Mutations in a minibinder against a DUF1364 domain-containing protein

The binder covers a largely nonpolar helical surface, neighbouring loops and a short C-terminal strand of its target, a DUF1364 domain-containing protein from Pseudomonadota. All structures are computational predictions, and all outcomes are calculated from their interfaces rather than measured.

Target sequence: MTYRSEALRRAVASLPCVCCGRQGATQAAHANLACFGKGMGHKASDAAIMALCIACHAMLDQGKDMTKAERWDKQMEWIAKTSVALIEAGLLEVAN

Starting 92-residue binder: ENRIEVDFEIDFEEEESLEEVVEKLKEFIRRLLGKPISDAQRIFLEAVLNDEELLEDAVSNIRENKMTARQAMYYLLASVKLSLKNFRVINQ

Co-folded model of the target and the binder:
């Protein structure tokens, strides 16, 4: 069905928040986007997770300041920044 | 912040074949690779450029969502992990 990796979730949870930079409280937050496999009762792929602290994660999910389009854009940005941070921290590498 | 400046556009015409659109996406990626980007960004963009399956999926999503060039750039960087044949998670 959908890619799941506990190792990847742990690696993401070890990063600083990609939104605010806070360390030590990061969650592996799944994207709420159909293009990454989100559906009725199913979380998106573990490949599409964001390093977000509790506060920033709650803002994404519950905040009333964002439109649907803004949430889409922010999720893409934060997934991308998380991927870059994984490489820079030595937690993800090219498989050759 | 490792922000890539995207000062050009990506346009797919409705009547273009999949092959034509994929070649346009490849050229878009090559232009991004010519900008001052981080090593991590380069790794991801090169991985996308060399993965035909990922390119075809990206084309479909960029067209269907009418993404701006900036949105497409972020989508490409976000989507590369979906093809984990190119990457390995390191437990340290």
């Amino acid at each position: 069905m959908t890619y799941r990796s506990e190792a990847l979730r742990r690696a993401v949870a070890s990063l600083p928040c990609v939104c605010c930079g806070r360390q030590g409280a990061t969650q592996a937050a799944h994207a709420n986007l159909a293009c990454f496999g989100k559906g009725m009762g199913h979380k998106a792929s573990d490949a599409a997770i964001m390093a977000l602290c509790i506060a920033c994660h709650a803002m994404l999910d519950q905040g009333k300041d964002m439109t649907k389009a803004e949430r889409w854009d922010k999720q893409m940005e934060w997934i991308a920044k998380t991927s870059v941070a994984l490489i820079e921290a030595g937690l993800l590498e090219v498989a050759n | 912040e490792n922000r890539i400046e995207v000062d050009f556009e990506i346009d797919f015409e409705e009547e273009e074949s999949l092959e034509e659109v994929v070649e346009k996406l490849k050229e878009f990626i090559r232009r991004l690779l010519g900008k001052p980007i981080s090593d991590a960004q380069r790794i991801f963009l090169e991985a996308v450029l060399n993965d035909e399956e990922l390119l075809e999926d990206a084309v479909s999503n960029i067209r269907e969502n009418k993404m701006t060039a900036r949105q497409a750039m972020y989508y490409l960087l976000a989507s590369v992990k979906l093809s984990l044949k190119n990457f390995r998670v390191i437990n340290q």

The binder's second and fourth helices rest on the target between Trp72 and Ile87, while a short binder strand pairs with the target strand around Glu93. Each variant is made from, and compared with, the best design so far. All mutations are in the binder.

(1) Ala78Ile, Phe87Trp and Val89Met together rank worse than the start. The original residues touch target Ile79 and Ala80; Ile87, Leu92 and Val94; and Ala7 and Leu8, respectively. Enlarging all three may crowd these patches, but the variant has no reliable pose to show it.

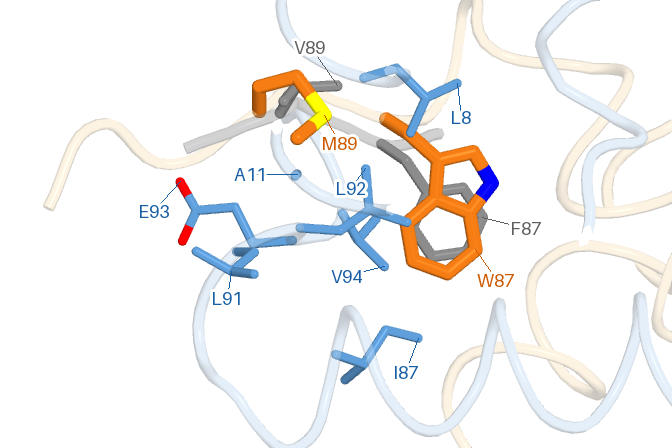
Phe87Trp and Val89Met, with old side chains in gray, new ones in orange, and target residues including Leu8, Leu92 and Val94 in blue. Here and below, any dashes link polar atoms that lie close in one sampled model; a bond that most other predictions lack is treated as absent in the text.

(2) Ile43Leu, Leu77Ala and Leu84Phe underperform in silico. Beforehand, binder Ile43 grazes target Val94, binder Leu77 grazes target Ala80 and Ser83, and binder Leu84 rests on target Tyr3. The variant cannot be placed with confidence, leaving the cause open.

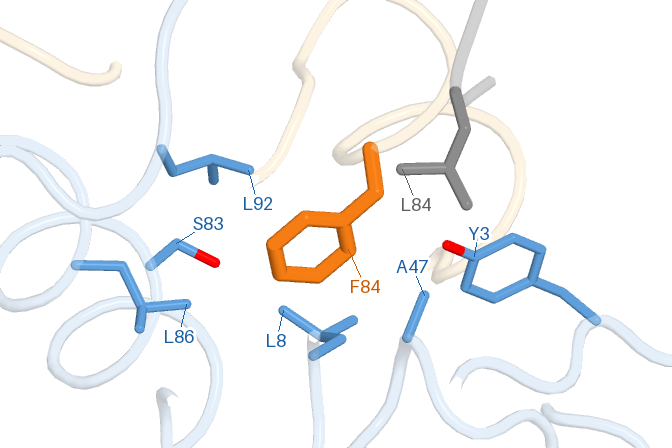
Leu84Phe with target Tyr3, Leu8 and Ala47.

(3) Gln71Lys, Lys81Arg and Asn86Phe are predicted to destabilize the complex. Each original residue makes hydrogen bonds: Gln71 to target Asp73, Lys81 to target Ser83 and the Ala47 backbone, and Asn86, backbone to backbone, to target Ala95. Their fate is unknown because the new arrangement is uncertain.

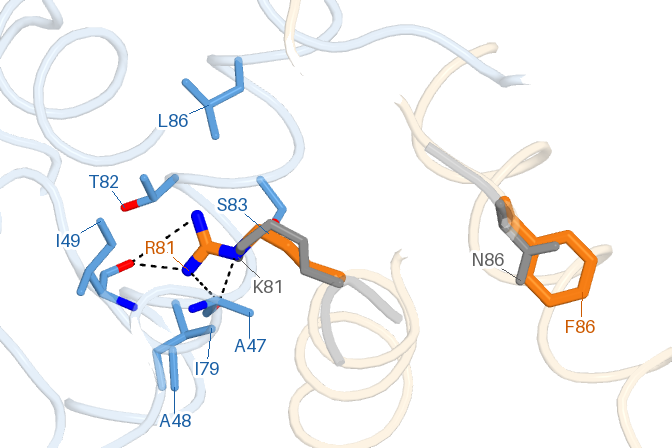
Lys81Arg and Asn86Phe with target Ala47, Ile79 and Ser83.

(4) Ala78Phe, Val89Trp and Ile90Tyr rank worse, so the start remains the best design so far. No dependable pose emerges. Aromatic rings may be too bulky where binder Ala78 meets the target helix, or where binder Val89 and Ile90 adjoin the paired strands.

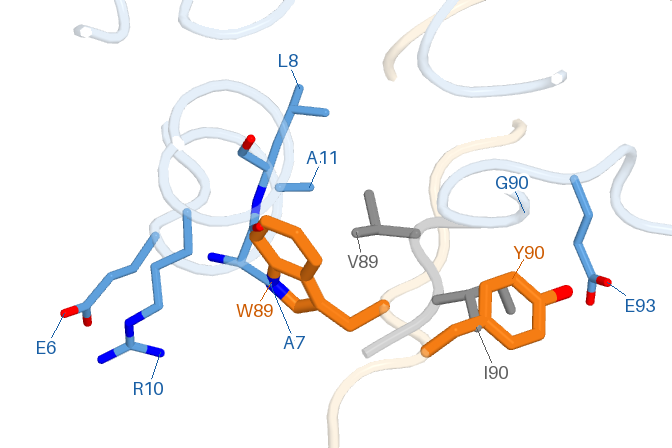
Val89Trp and Ile90Tyr laid onto the earlier design's pose, with target Ala7, Leu8 and Glu93.

(5) Glu1Gln, Val80Pro and Leu84Phe outperform the start in silico and are carried forward. Unlike the valine, binder Pro80 settles against target Phe36 and Ala47, and its rigid ring may suit the beginning of the binder's fifth helix. Binder Phe84 keeps the contact with target Tyr3, while position 1 makes no lasting contact. Proline is a plausible contributor, but its effect is not isolated.

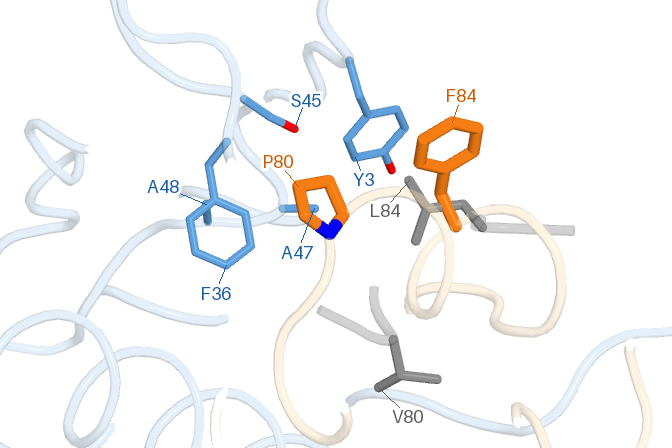
Leu84Phe and Val80Pro with target Tyr3, Phe36 and Ala47.

(6) Met67Tyr, Ala78Asp and Phe87Ile rank far worse. The original residues cover target Trp72, Ile79 and Ala80, and the strand region, respectively, and the variant has no trustworthy pose. Placing a carboxylate against the nonpolar target Ile79 and Ala80 is a possible cost.

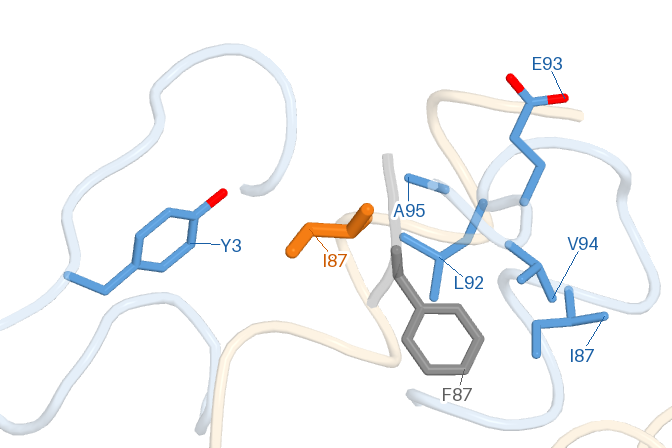
Phe87Ile laid onto the earlier design's pose, with target Ile87, Leu92 and Val94.

(7) Asn61Phe, Gln71Trp and Asn86Lys are predicted to destabilize the complex severely. Binder Asn61 only brushes target Cys35, whereas Gln71 lies on target Trp72 and hydrogen-bonds to Asp73. Tryptophan may not reproduce that fit, although the model is too uncertain to separate this from the other two mutations.

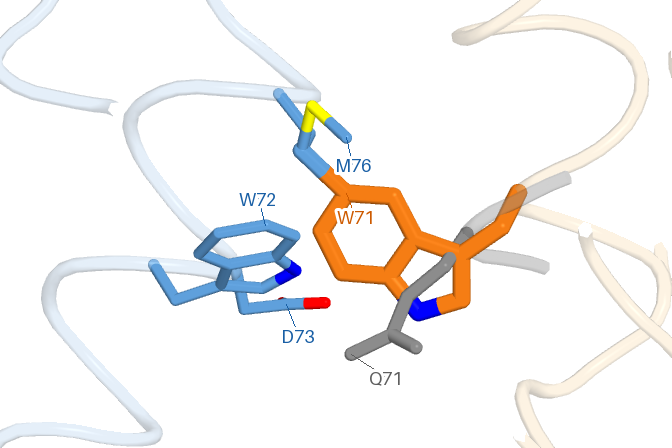
Gln71Trp with target Trp72, Asp73 and Met76.

(8) Phe44Leu alone ranks far better and is kept. Both side chains touch target Ser83 and Ile87, but leucine exchanges target Leu92 for Val84. A smaller, branched side chain probably fits this helical face more comfortably than a flat ring. Some contacts elsewhere disappear, including that of binder Phe87 with target Ile87, suggesting that fit matters more than the extent of contact.

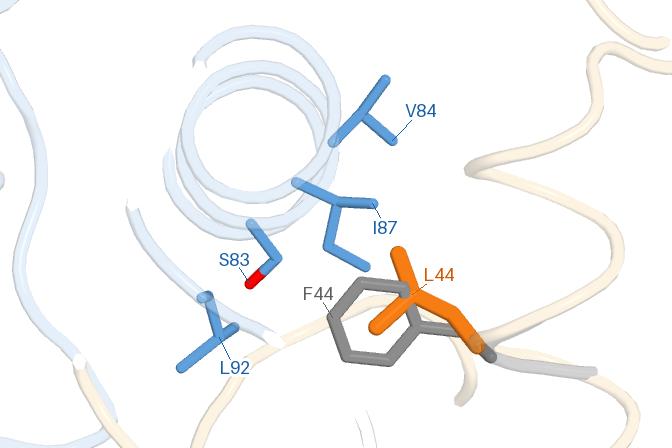
Phe44Leu with target Ser83, Val84, Ile87 and Leu92.

(9) Ser79Tyr, Ile90Phe and Asn91Thr underperform by a wide margin in silico. Binder Phe90 retains the backbone hydrogen bond to target Leu91 but loses Gly90, and binder Arg88 stops packing against target Glu93. Binder Tyr79 skims target Phe36, and Thr91 moves onto target Ala7. These modest changes do not explain so large a drop.

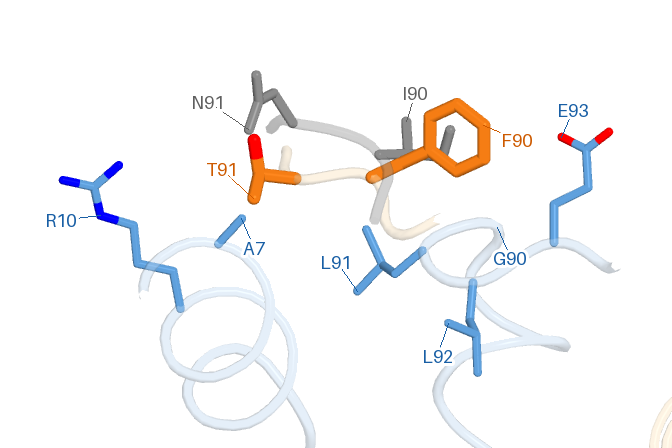
Ile90Phe and Asn91Thr with target Ala7, Gly90, Leu91 and Glu93.

(10) With Met67Tyr, Asn86Val and Arg88Glu, the design ranks far worse. Binder Arg88 forms a salt bridge with target Glu93, so glutamate could turn attraction into repulsion beside the paired strands. Without a reliable pose, disturbances at target Trp72 and Ala95 remain possible too.

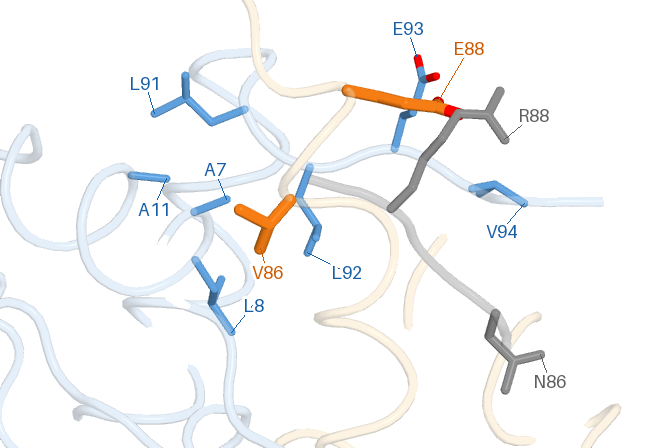
Asn86Val and Arg88Glu laid onto the earlier design's pose, with target Leu92, Glu93 and Val94.

(11) Arg3Asp leaves the ranking essentially unchanged and is not retained here. The arginine has no consistent partner, whereas the aspartate forms a salt bridge with target Lys81 but also approaches target Glu77. Attraction and repulsion may roughly cancel.

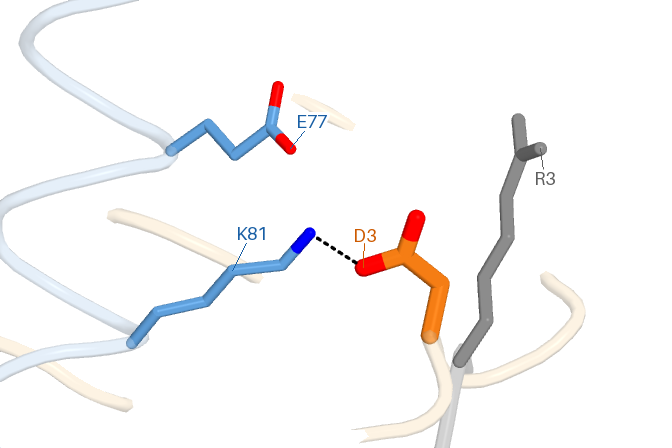
Arg3Asp with target Glu77 and Lys81.

(12) Arg70Gln, Ser79Leu and Ile90Arg rank about level with the best design so far, which stands. Binder positions 70 and 79 make no steady contact before or after. Binder Arg90 loses target Gly90 but preserves packing on Leu91 and Glu93, along with the backbone bond to Leu91, which needs no particular side chain.

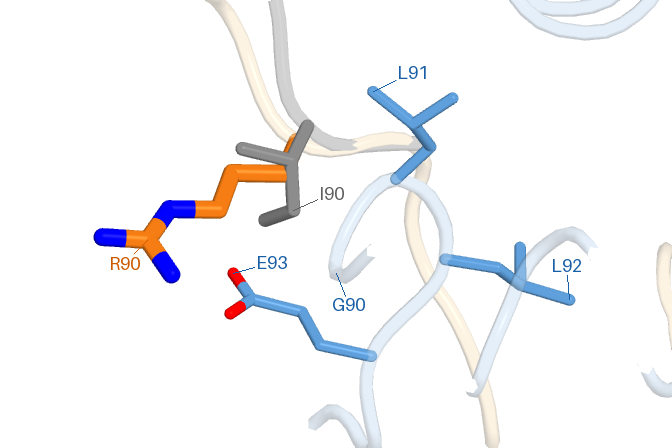
Ile90Arg with target Gly90, Leu91 and Glu93.

(13) Asn65Tyr, Met67Val and Tyr74Asp are predicted to destabilize the complex. Binder positions 65 and 67 still meet target Trp72, and position 74 still meets target Met76, Glu77 and Ala80. However, Asp74 brings a negative charge close to target Asp73, a likely penalty on this acidic stretch.

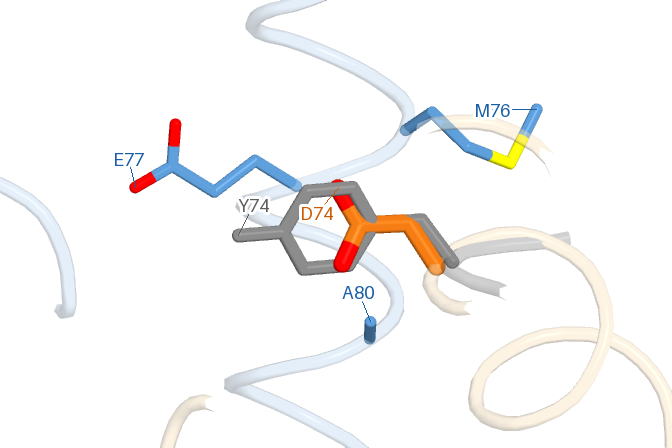
Tyr74Asp with target Met76, Glu77 and Ala80.

(14) Tyr75Trp, Phe87Lys and Ile90Tyr rank far worse, and the binder shifts. Binder Trp75 keeps target Met76 but trades Cys35 and Phe36 for Lys43. Binder Lys87 leaves the target strand, and Tyr90 loses the backbone bond to target Leu91. Loosening at both sites probably contributes.

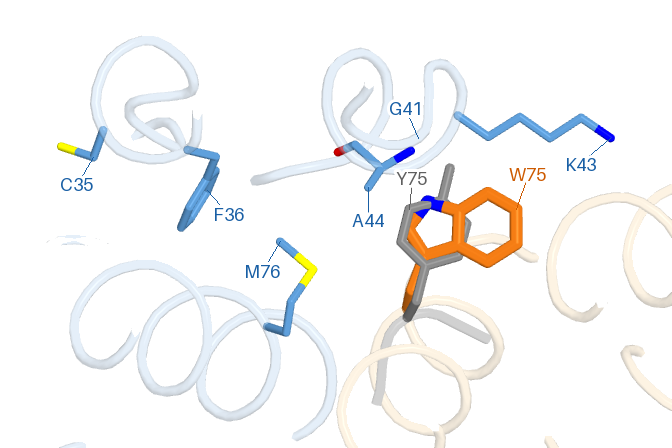
Tyr75Trp with target Cys35, Phe36, Lys43 and Met76.

(15) Phe84Ala makes no appreciable difference in silico, and the best design so far is unchanged. Alanine still touches target Tyr3, and binder Lys81 gains a hydrogen bond to the backbone of target Ile49. The ring therefore appears dispensable.

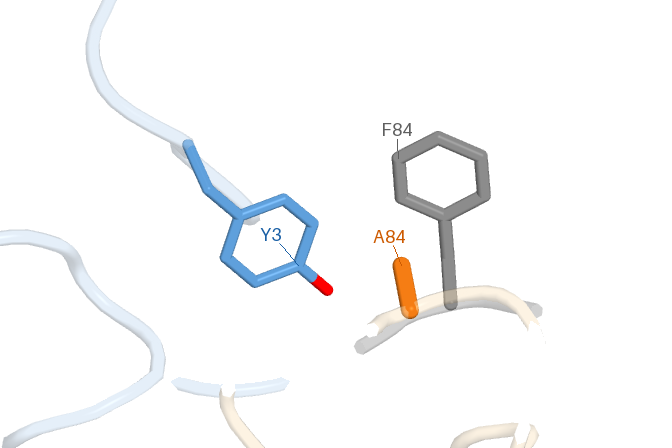
Phe84Ala with target Tyr3.

(16) Arg3Glu, Ser79Ile and Phe87Ile rank about the same and are set aside. Binder Glu3 pairs with target Lys81 while lying near Glu77, and binder Ile79 finds no steady partner. At position 87, isoleucine holds target Leu92 but gives up Glu93 and Val94. Binder Ile43 picks up target Val94, perhaps compensating.

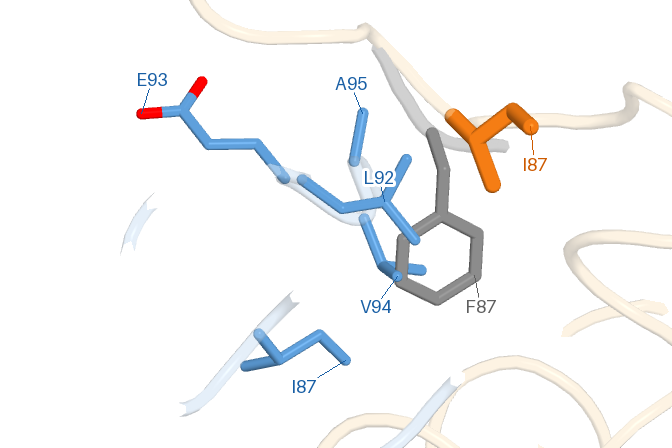
Phe87Ile with target Leu92, Glu93 and Val94.

(17) Arg3Asp, Ser83Lys and Phe84Ala are predicted to stabilize the complex, and all are carried forward. Where the serine has no stable contact, binder Lys83 lies against target Ala47 and Leu92 and hydrogen-bonds to target Ser83 and the Ala47 backbone. Binder Asp3 again pairs with target Lys81, and Ala84 stays on target Tyr3. Since those two mutations are each neutral alone, lysine is the likeliest source of the gain, though a joint effect is possible.

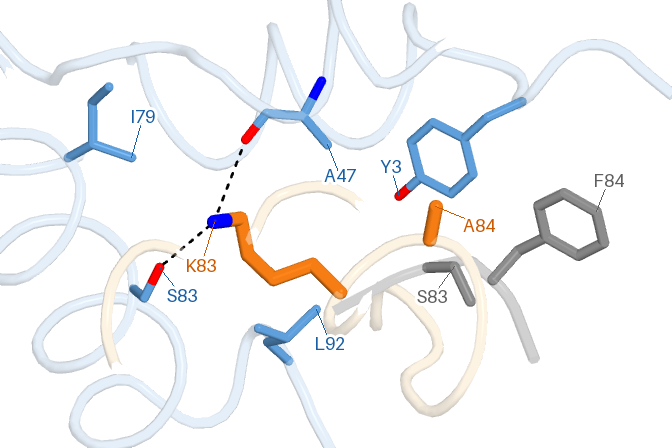
Ser83Lys and Phe84Ala with target Tyr3, Ala47, Ser83 and Leu92.

(18) Gln71Lys, Tyr74Asn and Lys83Phe underperform in silico. Binder Lys71 gains a salt bridge with target Asp73 but leaves Trp72, and Asn74 keeps only target Met76. Binder Phe83 adds target Leu8 and Leu86 to its neighbours but cannot make the lysine's hydrogen bonds. These losses, with that of the contact between binder Gln1 and target Lys81, may outweigh the gains.

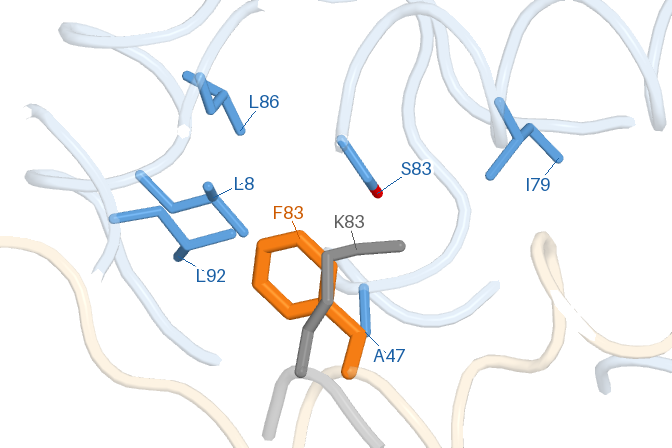
Lys83Phe with target Leu8, Ala47, Ser83, Leu86 and Leu92.

The best design overall is variant 17, which ranks far better than the start and has a confidently predicted interface. Relative to the start, it carries Glu1Gln, Arg3Asp, Phe44Leu, Val80Pro, Ser83Lys and Leu84Ala.

Final sequence: QNDIEVDFEIDFEEEESLEEVVEKLKEFIRRLLGKPISDAQRILLEAVLNDEELLEDAVSNIRENKMTARQAMYYLLASPKLKAKNFRVINQ

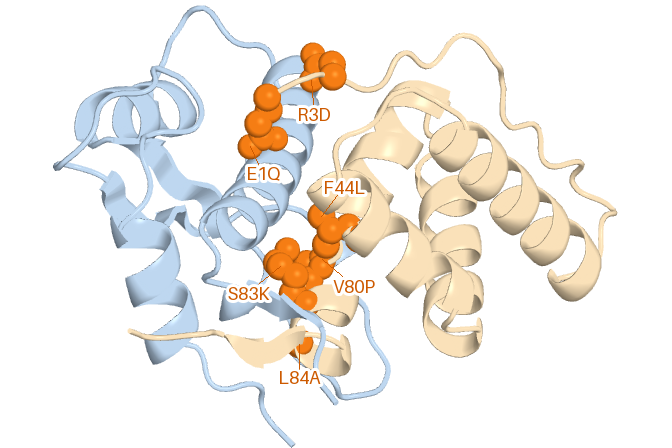
The final complex, with the target in pale blue, the binder in pale orange and side chains that differ from the start as orange spheres.

Against this target, the predictions favor closely fitting nonpolar side chains supported by hydrogen bonds. The clearest preference is for leucine over phenylalanine at binder position 44, facing target Val84 and Ile87. Near target Ala47, combined mutations support proline at binder position 80 and lysine at 83, where a long side chain can both pack and donate hydrogen bonds. Alanine suffices at binder position 84.

The favored design also keeps polar Gln71, aromatic Tyr74 and Tyr75, and small Ala78 on the binder's fourth helix. Binder residues 86 to 90 supply backbone pairing, with a hydrophobic side chain at 87, compact Val89, and positive Arg88 opposite target Glu93. The predictions disfavor variants with bulk or charge at binder position 78, acids at 74 or 88, lysine at 87, larger residues at 89, or aromatic rings at 90. These cautions come from mutations made in groups, so each remains an inference.